# Shaping a nanobody against a PIN domain-containing protein

The nanobody covers a patch of the target, a PIN domain-containing protein, where helices give way to loops. This surface combines exposed backbone with charged side chains, aromatic rings and a proline.

Target sequence: MNYLLDTHTFLWFLEGNENLSDDARFAIENPNNISFISIASIWEIAIKLNLGKLRLDIKLEELKSEILKNGFEILPLDFEHVIGLSNLEAIHKDPFDRIIISQAICEKCIIISRDSNFNLYKNVNLLW

Starting nanobody sequence: QVQLVESGGGSVQAGGSLRLSCAASGRTLSDYLVAWFRQAPGKERENVAVIRWSDGRTYYAESVKGRFTISRDNAKNTVYLQMNSLKPEDTAVYYCAAVEGGRRFSTKPEDYDYWGQGTQVTVSS

A model of the two together, with the target as the first chain:
């Protein structure tokens, strides 16, 4: 299974946070699954750290090694992901959520997110 | 610097049980993945089970699910592998391995930094 975590799901997994559902935790931790984190999520984290809206136990420059150490793959942003936004339903307003949704559609990933509104898109599969 | 020492290997008839131990020294395993691997003659080393020390969650290879149980003892800094309903195909050298930090389970030997010397398990029919 190929999964794409949204930003909160990724952070909750790294923290061992109880807000992460049992089904999400089980899917993410299973070594037989491929779990992606979007470069867009890293961008969002950088912004929130700079604005003081997020705290991490590690420095941002250490985040890449933490991602790789935990066996996640970083999903880069391709031109086709951006083009996919032109056909995306106007349900979410957050540009980070919207590009993550487009990436999941383009790359045929199941999204892992607490946000049930991801179910409103026709071509999105959601796990929580 | 973590040192891992396996014990508890031996010979047993099919259907029998053994319990392997992996004692860790040098550092506590409080933020480690700990795994059992095995290697039969002429085969590649394969994962058997993984435990995440921080929360005690476990992963098992399909071939041992329901028969083997990995567990930990915090006070003794020790990991166990309880092997029940043993089969001749379980015959192998069993290795304990550890790596700091990982939150996702790993079944790849190259992801583990520390290794024990191995203990032989032989299951006769």
């Amino acid at each position: 299974m190929n999964y794409l975590l949204d930003t909160h799901t990724f952070l909750w997994f790294l923290e061992g946070n109880e807000n992460l559902s049992d089904d999400a935790r089980f899917a993410i931790e299973n070594p037989n699954n491929i779990s992606f984190i979007s470069i867009a999520s890293i961008w969002e984290i950088a912004i929130k750290l700079n604005l003081g809206k997020l705290r991490l136990d590690i420095k941002l420059e250490e985040l890449k090694s933490e991602i790789l150490k935990n066996g996640f793959e970083i999903l880069p942003l391709d031109f086709e992901h951006v083009i996919g936004l032109s056909n995306l339903e106007a349900i979410h307003k957050d540009p980070f959520d919207r590009i993550i949704i487009s990436q999941a559609i383009c790359e045929k990933c199941i999204i892992i997110s607490r946000d049930s509104n991801f179910n409103l898109y026709k071509n999105v599969n959601l796990l929580w | 610097q973590v040192q891992l020492v396996e014990s508890g290997g031996g010979s047993v008839q099919a259907g029998g049980s053994l319990r392997l131990s992996c004692a860790a020294s040098g550092r506590t395993l409080s933020d480690y993945l700990v795994a059992w691997f095995r290697q039969a003659p002429g085969k590649e080393r394969e994962n058997v089970a993984v435990i995440r020390w921080s929360d005690g969650r476990t992963y098992y290879a399909e071939s041992v699910k329901g028969r083997f149980t990995i567990s930990r003892d915090n006070a003794k800094n020790t990991v166990y592998l309880q092997m029940n309903s043993l089969k001749p195909e379980d015959t192998a050298v069993y290795y304990c391995a550890a790596v700091e930090g990982g939150r996702r389970f790993s079944t790849k030997p190259e992801d583990y930094d520390y290794w024990g010397q191995g203990t032989q398990v032989t299951v006769s029919s």

All structures and binding changes here come from computational prediction, not laboratory measurement. Residues are numbered sequentially along each chain, without an antibody numbering scheme.

At the start, the binder's CDR3 loop lays Arg103 and Arg104 against target Phe13 and Asn70, and Phe105 and Thr107 against target Pro31. From CDR2, Arg52 forms a salt bridge with target Glu29, Arg57 rests on target Arg25, and Tyr59 meets target Pro31 and Asn32. Each variant changes the binder and is compared with the template, the best design so far.

## 1. p.Arg104Val/p.Ser106Ile

Once p.Arg104Val/p.Ser106Ile is introduced, the predicted interaction is severely undermined. In the template, binder Arg104 packs among target Phe13, Glu29, Asn70, Gly71 and Phe72 and hydrogen-bonds to the target backbone at Ile28, Asn30, Asn33 and Gly71. Binder Ser106 has no stable contact. The variant cannot be placed reliably, plausibly because valine cannot supply those bonds, although isoleucine may contribute.

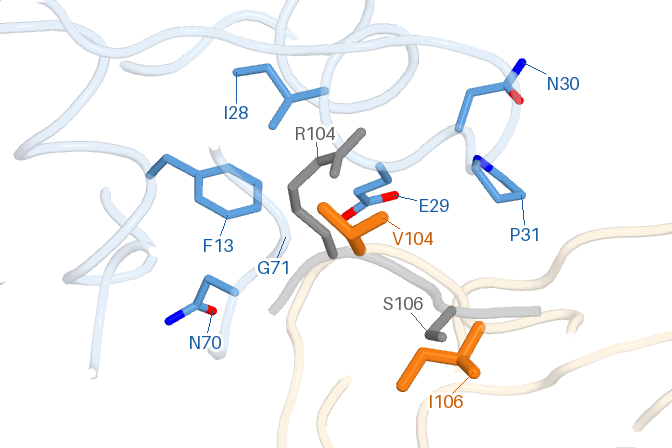
The p.Arg104Val/p.Ser106Ile changes, with old side chains gray, new ones orange, and target residues including Phe13, Glu29 and Asn70 blue. The close-ups each come from a single predicted structure, whose polar contacts are dashed; the description keeps to bonds found in a majority of the models.

## 2. p.Glu100Gly/p.Arg104Gly

For p.Glu100Gly/p.Arg104Gly, the predicted verdict is a greatly impaired binder. Binder Glu100 only grazes target Lys69, whereas glycine at 104 removes a deeply engaged side chain. No dependable binding arrangement emerges. Losing arginine is the likely cause, but the added glycines could also loosen CDR3.

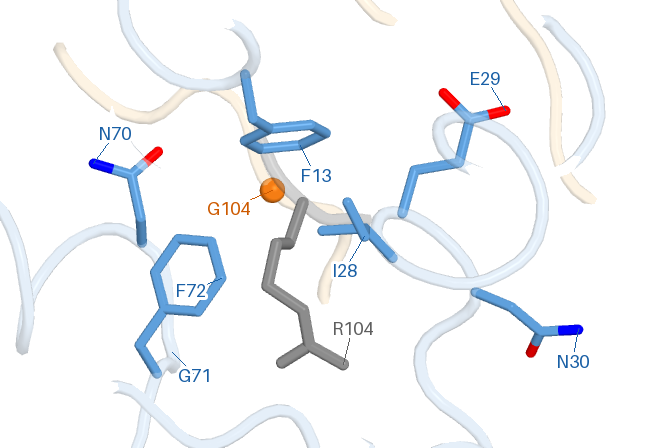
The p.Arg104Gly change, superimposed on the template's pose, near target Phe13, Glu29, Asn70 and Phe72.

## 3. p.Leu33Ile

The change p.Leu33Ile makes predicted binding weaker. Neither leucine nor isoleucine at this CDR1 position holds a steady contact with the target, and binder Arg104 even gains a hydrogen bond to the backbone of target Asn70. The contacts do not explain the loss. The starting design remains the template.

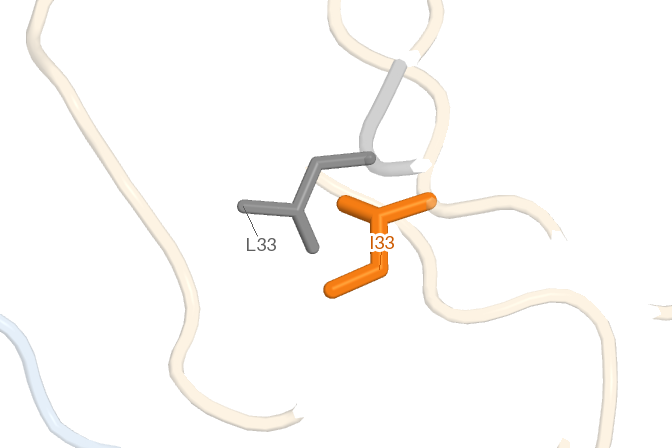
The p.Leu33Ile change, with no target residue near enough to be drawn.

## 4. p.Arg104Lys/p.Ser106Arg

Once p.Arg104Lys/p.Ser106Arg is introduced, the predicted interaction is strengthened. Binder Lys104 gives up packing against target Phe13 and Phe72 and the bond to Gly71, but keeps hydrogen bonds to the target backbone at Ile28, Asn30 and Asn33. Like arginine, it offers a positive tip suited to carbonyl oxygens.

Binder Arg106 reaches target Lys69, lying against it and bonding to its backbone, while binder Arg103 shifts its bond from the backbone of target Leu14 to that of Phe13. The new reach at 106 may help, but neither change is tested alone. Both enter the template.

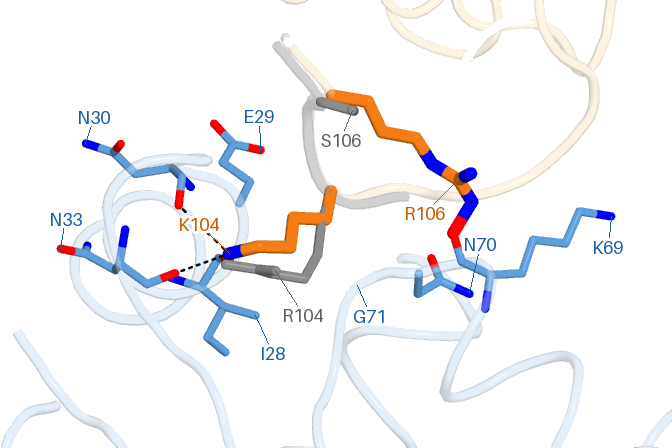
The p.Arg104Lys/p.Ser106Arg changes, with target Ile28, Asn30, Asn33 and Lys69 among the residues shown.

## 5. p.Gly101Glu

For p.Gly101Glu, the computed verdict is a severely impaired binder. Binder Gly101, in CDR3, lightly brushes target Lys69. Glutamate might seem a natural partner for that lysine, yet the variant finds no convincing placement. Glycine permits backbone angles that other residues resist, and the loop may need that freedom.

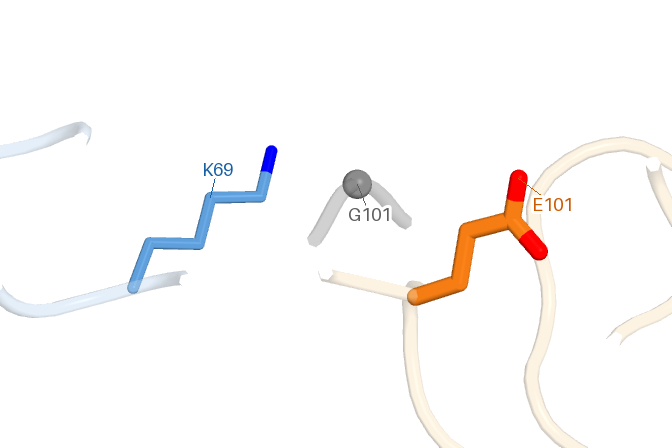
The p.Gly101Glu change beside target Lys69.

## 6. p.Glu100Thr/p.Gly101Asp

The pair p.Glu100Thr/p.Gly101Asp makes predicted binding much weaker. Both positions still only skim target Lys69. Elsewhere, binder Arg57 trades packing on target Arg25 for a salt bridge with Glu29, and binder Arg103 loses its packing against target Leu14. These shifts hardly explain so large a drop. A need for glycine at 101 fits, though threonine may share the blame.

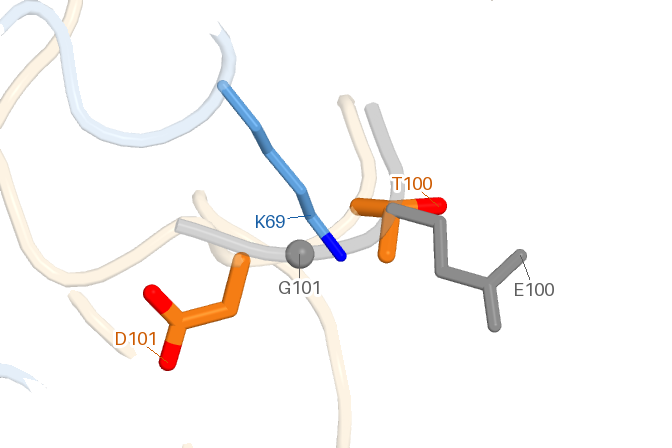
The p.Glu100Thr/p.Gly101Asp changes beside target Lys69.

## 7. p.Val99Arg

Once p.Val99Arg is made, the modelled interaction is strengthened. Binder Val99, early in CDR3, has no lasting target contact, and arginine only just reaches target Lys69. Binder Lys104 meanwhile loses its bonds to the backbone of target Ile28 and Asn30. The contacts leave the gain unexplained, although an effect on loop shape is possible. Arg99 joins Lys104 and Arg106 in the template.

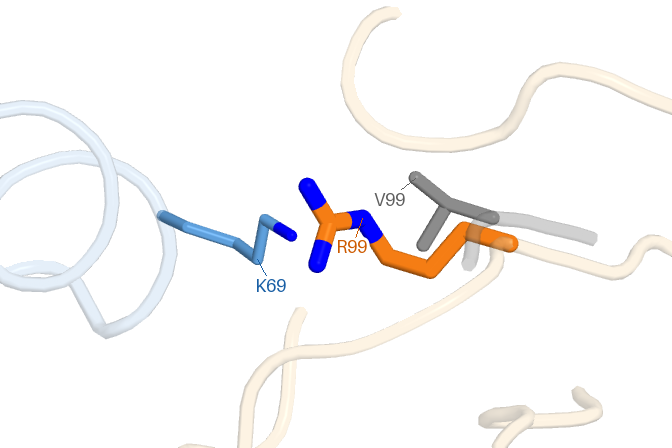
The p.Val99Arg change near target Lys69.

## 8. p.Arg103Leu/p.Phe105Arg

For p.Arg103Leu/p.Phe105Arg, the predicted verdict is a greatly impaired binder. In the template, binder Arg103 lies against target Phe13, Leu14 and Gly16 and bonds to the Phe13 backbone. Binder Phe105 covers target Glu29 and Pro31, pairing its backbone with that of Glu29. The variant has no reliable pose. Leucine lacks arginine's reach and polar tip, and arginine lacks phenylalanine's ring, so either change could be responsible.

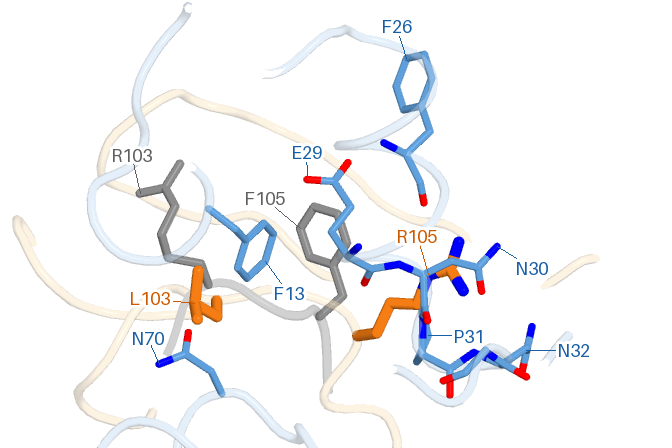
The p.Arg103Leu/p.Phe105Arg changes, superimposed on the template's pose, near target Phe13, Glu29, Pro31 and Asn70.

## 9. p.Gly101Glu alongside Arg99

On the template that now carries Arg99, p.Gly101Glu again makes predicted binding much weaker. This time the complex can be placed. Binder Glu101 touches target Lys69 as faintly as glycine does, and binder Glu100 gains a salt bridge to that lysine. An attractive new contact evidently need not outweigh the cost of replacing a loop glycine.

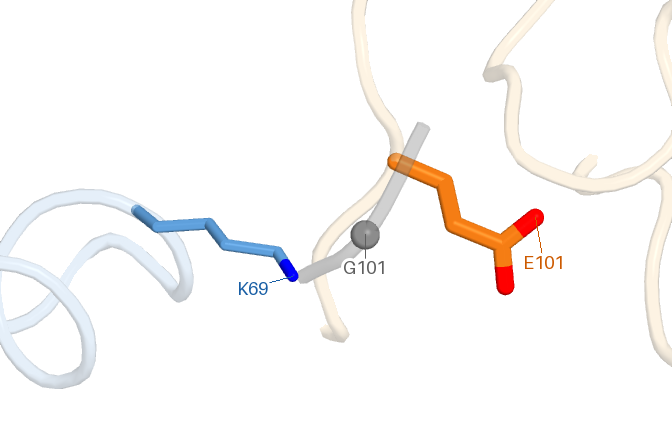
The p.Gly101Glu change with target Lys69.

## 10. p.Phe105Leu

Once p.Phe105Leu is made, the predicted interaction is sharply undermined. Binder Phe105 rests on target Glu29 and Pro31, whereas the leucine variant cannot be positioned with confidence. This single change suggests that hydrophobicity alone is insufficient here. Flat aromatic rings stack well against proline, and a branched aliphatic side chain probably cannot reproduce that fit.

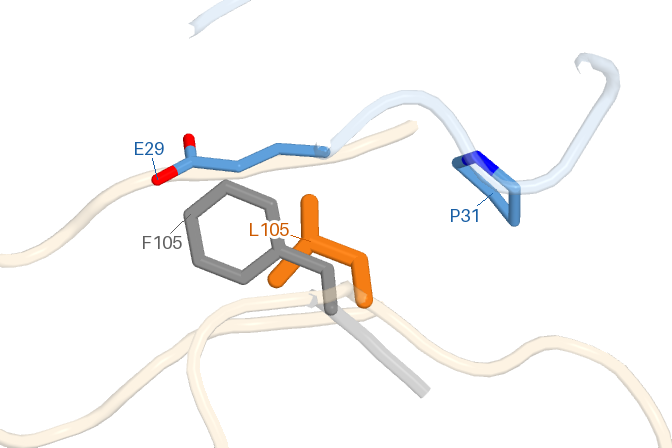
The p.Phe105Leu change with target Glu29 and Pro31.

## 11. p.Arg106His

For p.Arg106His, the computed verdict is an impaired binder. Histidine keeps the hydrogen bond to the backbone of target Lys69. Binder Lys104 regains bonds to the backbone of target Ile28 and Asn30 and exchanges packing on Pro31 for Asn70. The contacts show no obvious deficit. Arginine's positive charge may simply suit the carbonyls at this helix end better than a mostly neutral histidine does.

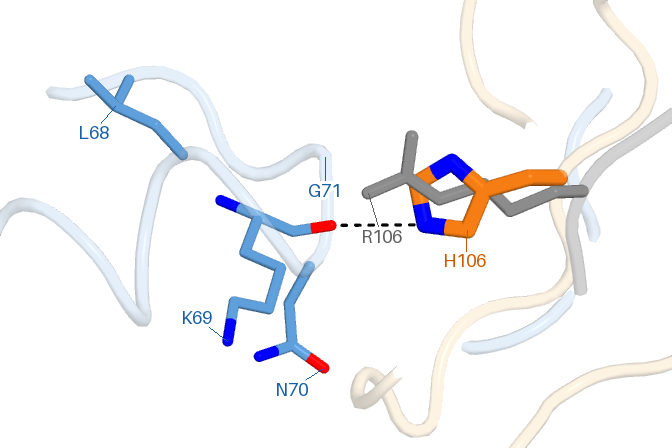
The p.Arg106His change beside target Leu68, Lys69, Asn70 and Gly71.

## 12. p.Gly102Ala

The change p.Gly102Ala makes predicted binding far weaker. Glycine and alanine both make only marginal contact with target Lys69 and Asn70, and binder Lys104 recovers a bond to the backbone of target Asn30. Since no lost contact explains the result, the added methyl group may strain the CDR3 turn.

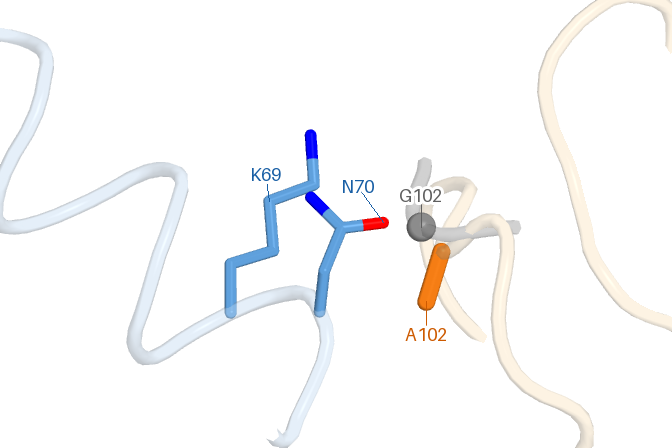
The p.Gly102Ala change beside target Lys69 and Asn70.

## 13. p.Arg52Lys

Once p.Arg52Lys is made in CDR2, the modelled interaction is strongly undermined. Lysine retains the salt bridge with target Glu29 and avoids arginine's close approach to the like-charged target Arg25. Binder Arg103 moves its bond from the backbone of target Phe13 to Leu14. None of this clearly accounts for the drop, though arginine's broad, planar tip may hold glutamate in a better geometry.

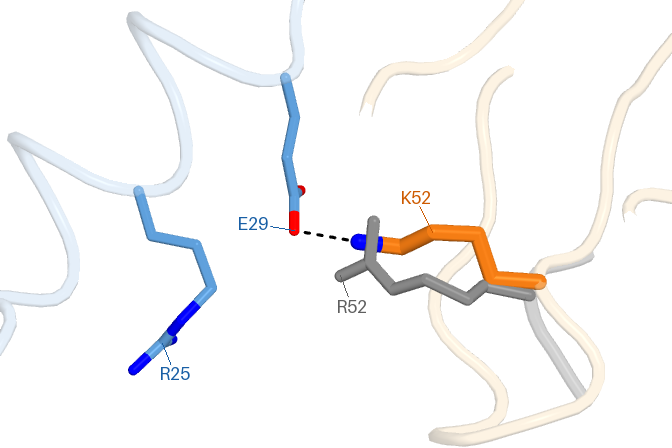
The p.Arg52Lys change with target Arg25 and Glu29.

## 14. p.Arg103Tyr

For p.Arg103Tyr, the predicted verdict is an improved binder. Tyrosine gives up arginine's bond to the backbone of target Phe13 and its contacts with Leu14 and Gly16. It instead nestles among target Phe13, Asn17, Ile28, Glu29 and Asn70, while its own backbone keeps the bond to Asn70. A ring with a polar edge plausibly suits this partly hydrophobic, partly polar site.

Binder Arg57 also leaves target Arg25 to rest on Phe26 and form a salt bridge with Glu29, and neither it nor binder Arg52 now crowds the positive charge of target Arg25. Tyr103 enters the template.

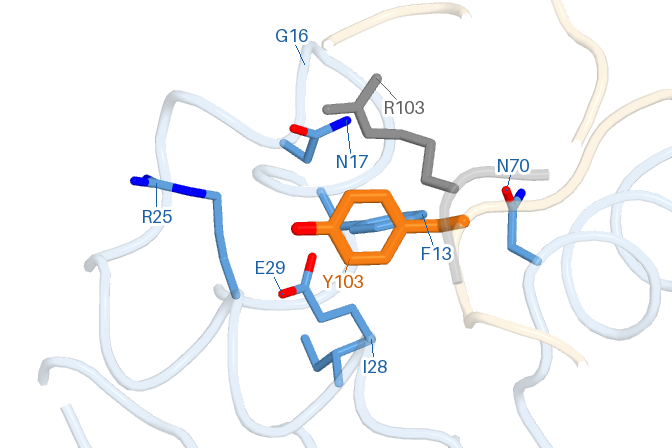
The p.Arg103Tyr change among target residues including Phe13, Asn17, Ile28, Glu29 and Asn70.

## 15. p.Thr107Arg

The change p.Thr107Arg makes predicted binding weaker. Either side chain at this CDR3 position leans on target Pro31, and binder Tyr59 gains a hydrogen bond to target Asn32. The contacts give no clear reason. Perhaps extra bulk or positive charge beside binder Arg106 carries a cost.

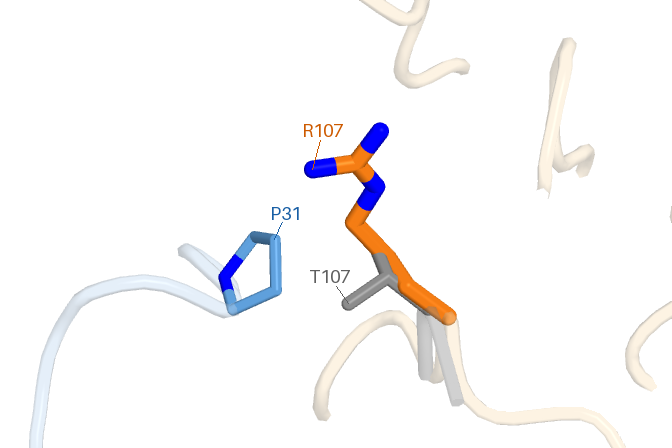
The p.Thr107Arg change beside target Pro31.

## 16. p.Arg57Lys

Once p.Arg57Lys is made, the predicted interaction is undermined. Binder Arg57 lies against target Phe26 and pairs with Glu29, whereas lysine holds no consistent target contact. The charge is unchanged, so arginine's length and flat guanidinium group probably let it engage ring and carboxylate together. The template keeps Arg57.

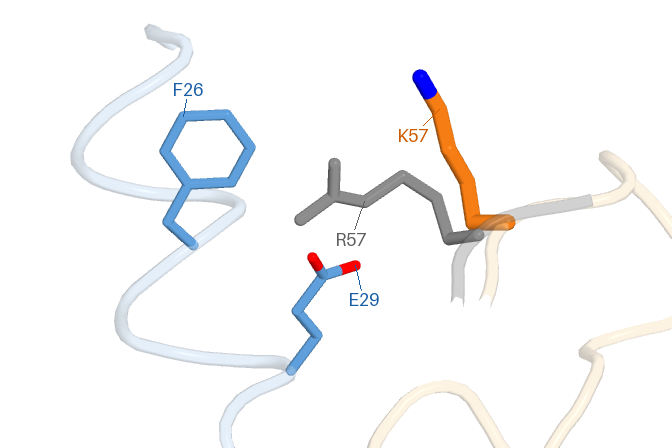
The p.Arg57Lys change with target Phe26 and Glu29.

## The resulting design

The best design is variant 14, carrying p.Val99Arg/p.Arg103Tyr/p.Arg104Lys/p.Ser106Arg. It is predicted to bind far better than the starting nanobody, and its interface is modelled with confidence.

Final sequence: QVQLVESGGGSVQAGGSLRLSCAASGRTLSDYLVAWFRQAPGKERENVAVIRWSDGRTYYAESVKGRFTISRDNAKNTVYLQMNSLKPEDTAVYYCAAREGGYKFRTKPEDYDYWGQGTQVTVSS

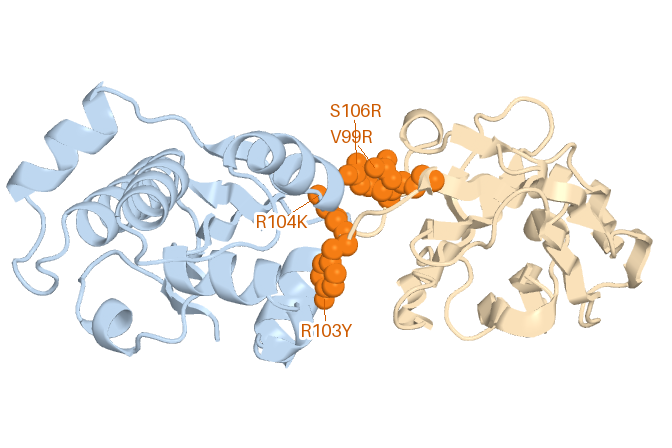
The whole final complex, with the target pale blue, the binder pale orange, and side chains that differ from the start as orange spheres.

## What this target wants from a binder

The predictions favor an interface carried by binder positions 103 to 106, alternating aromatic and positive side chains. Tyrosine at 103 fills the site around target Phe13 and Ile28, and phenylalanine at 105 covers target Glu29 and Pro31. Long, positive hydrogen-bond donors address the target backbone, with Lys104 reaching target Asn33 and Arg106 reaching target Leu68 and Lys69.

Around this core, the predictions favor binder arginines at 52 and 57 for target Glu29, with binder Tyr59 and Thr107 resting on target Pro31. They also prefer arginine to valine at binder position 99, for unclear reasons.

In the binder, they argue against replacing Gly101 or Gly102, and probably against short, nonpolar residues at 104. They also disfavor histidine at 106, arginine at 107, and several seemingly conservative swaps: isoleucine at 33, lysine at 52 or 57, and leucine at 105.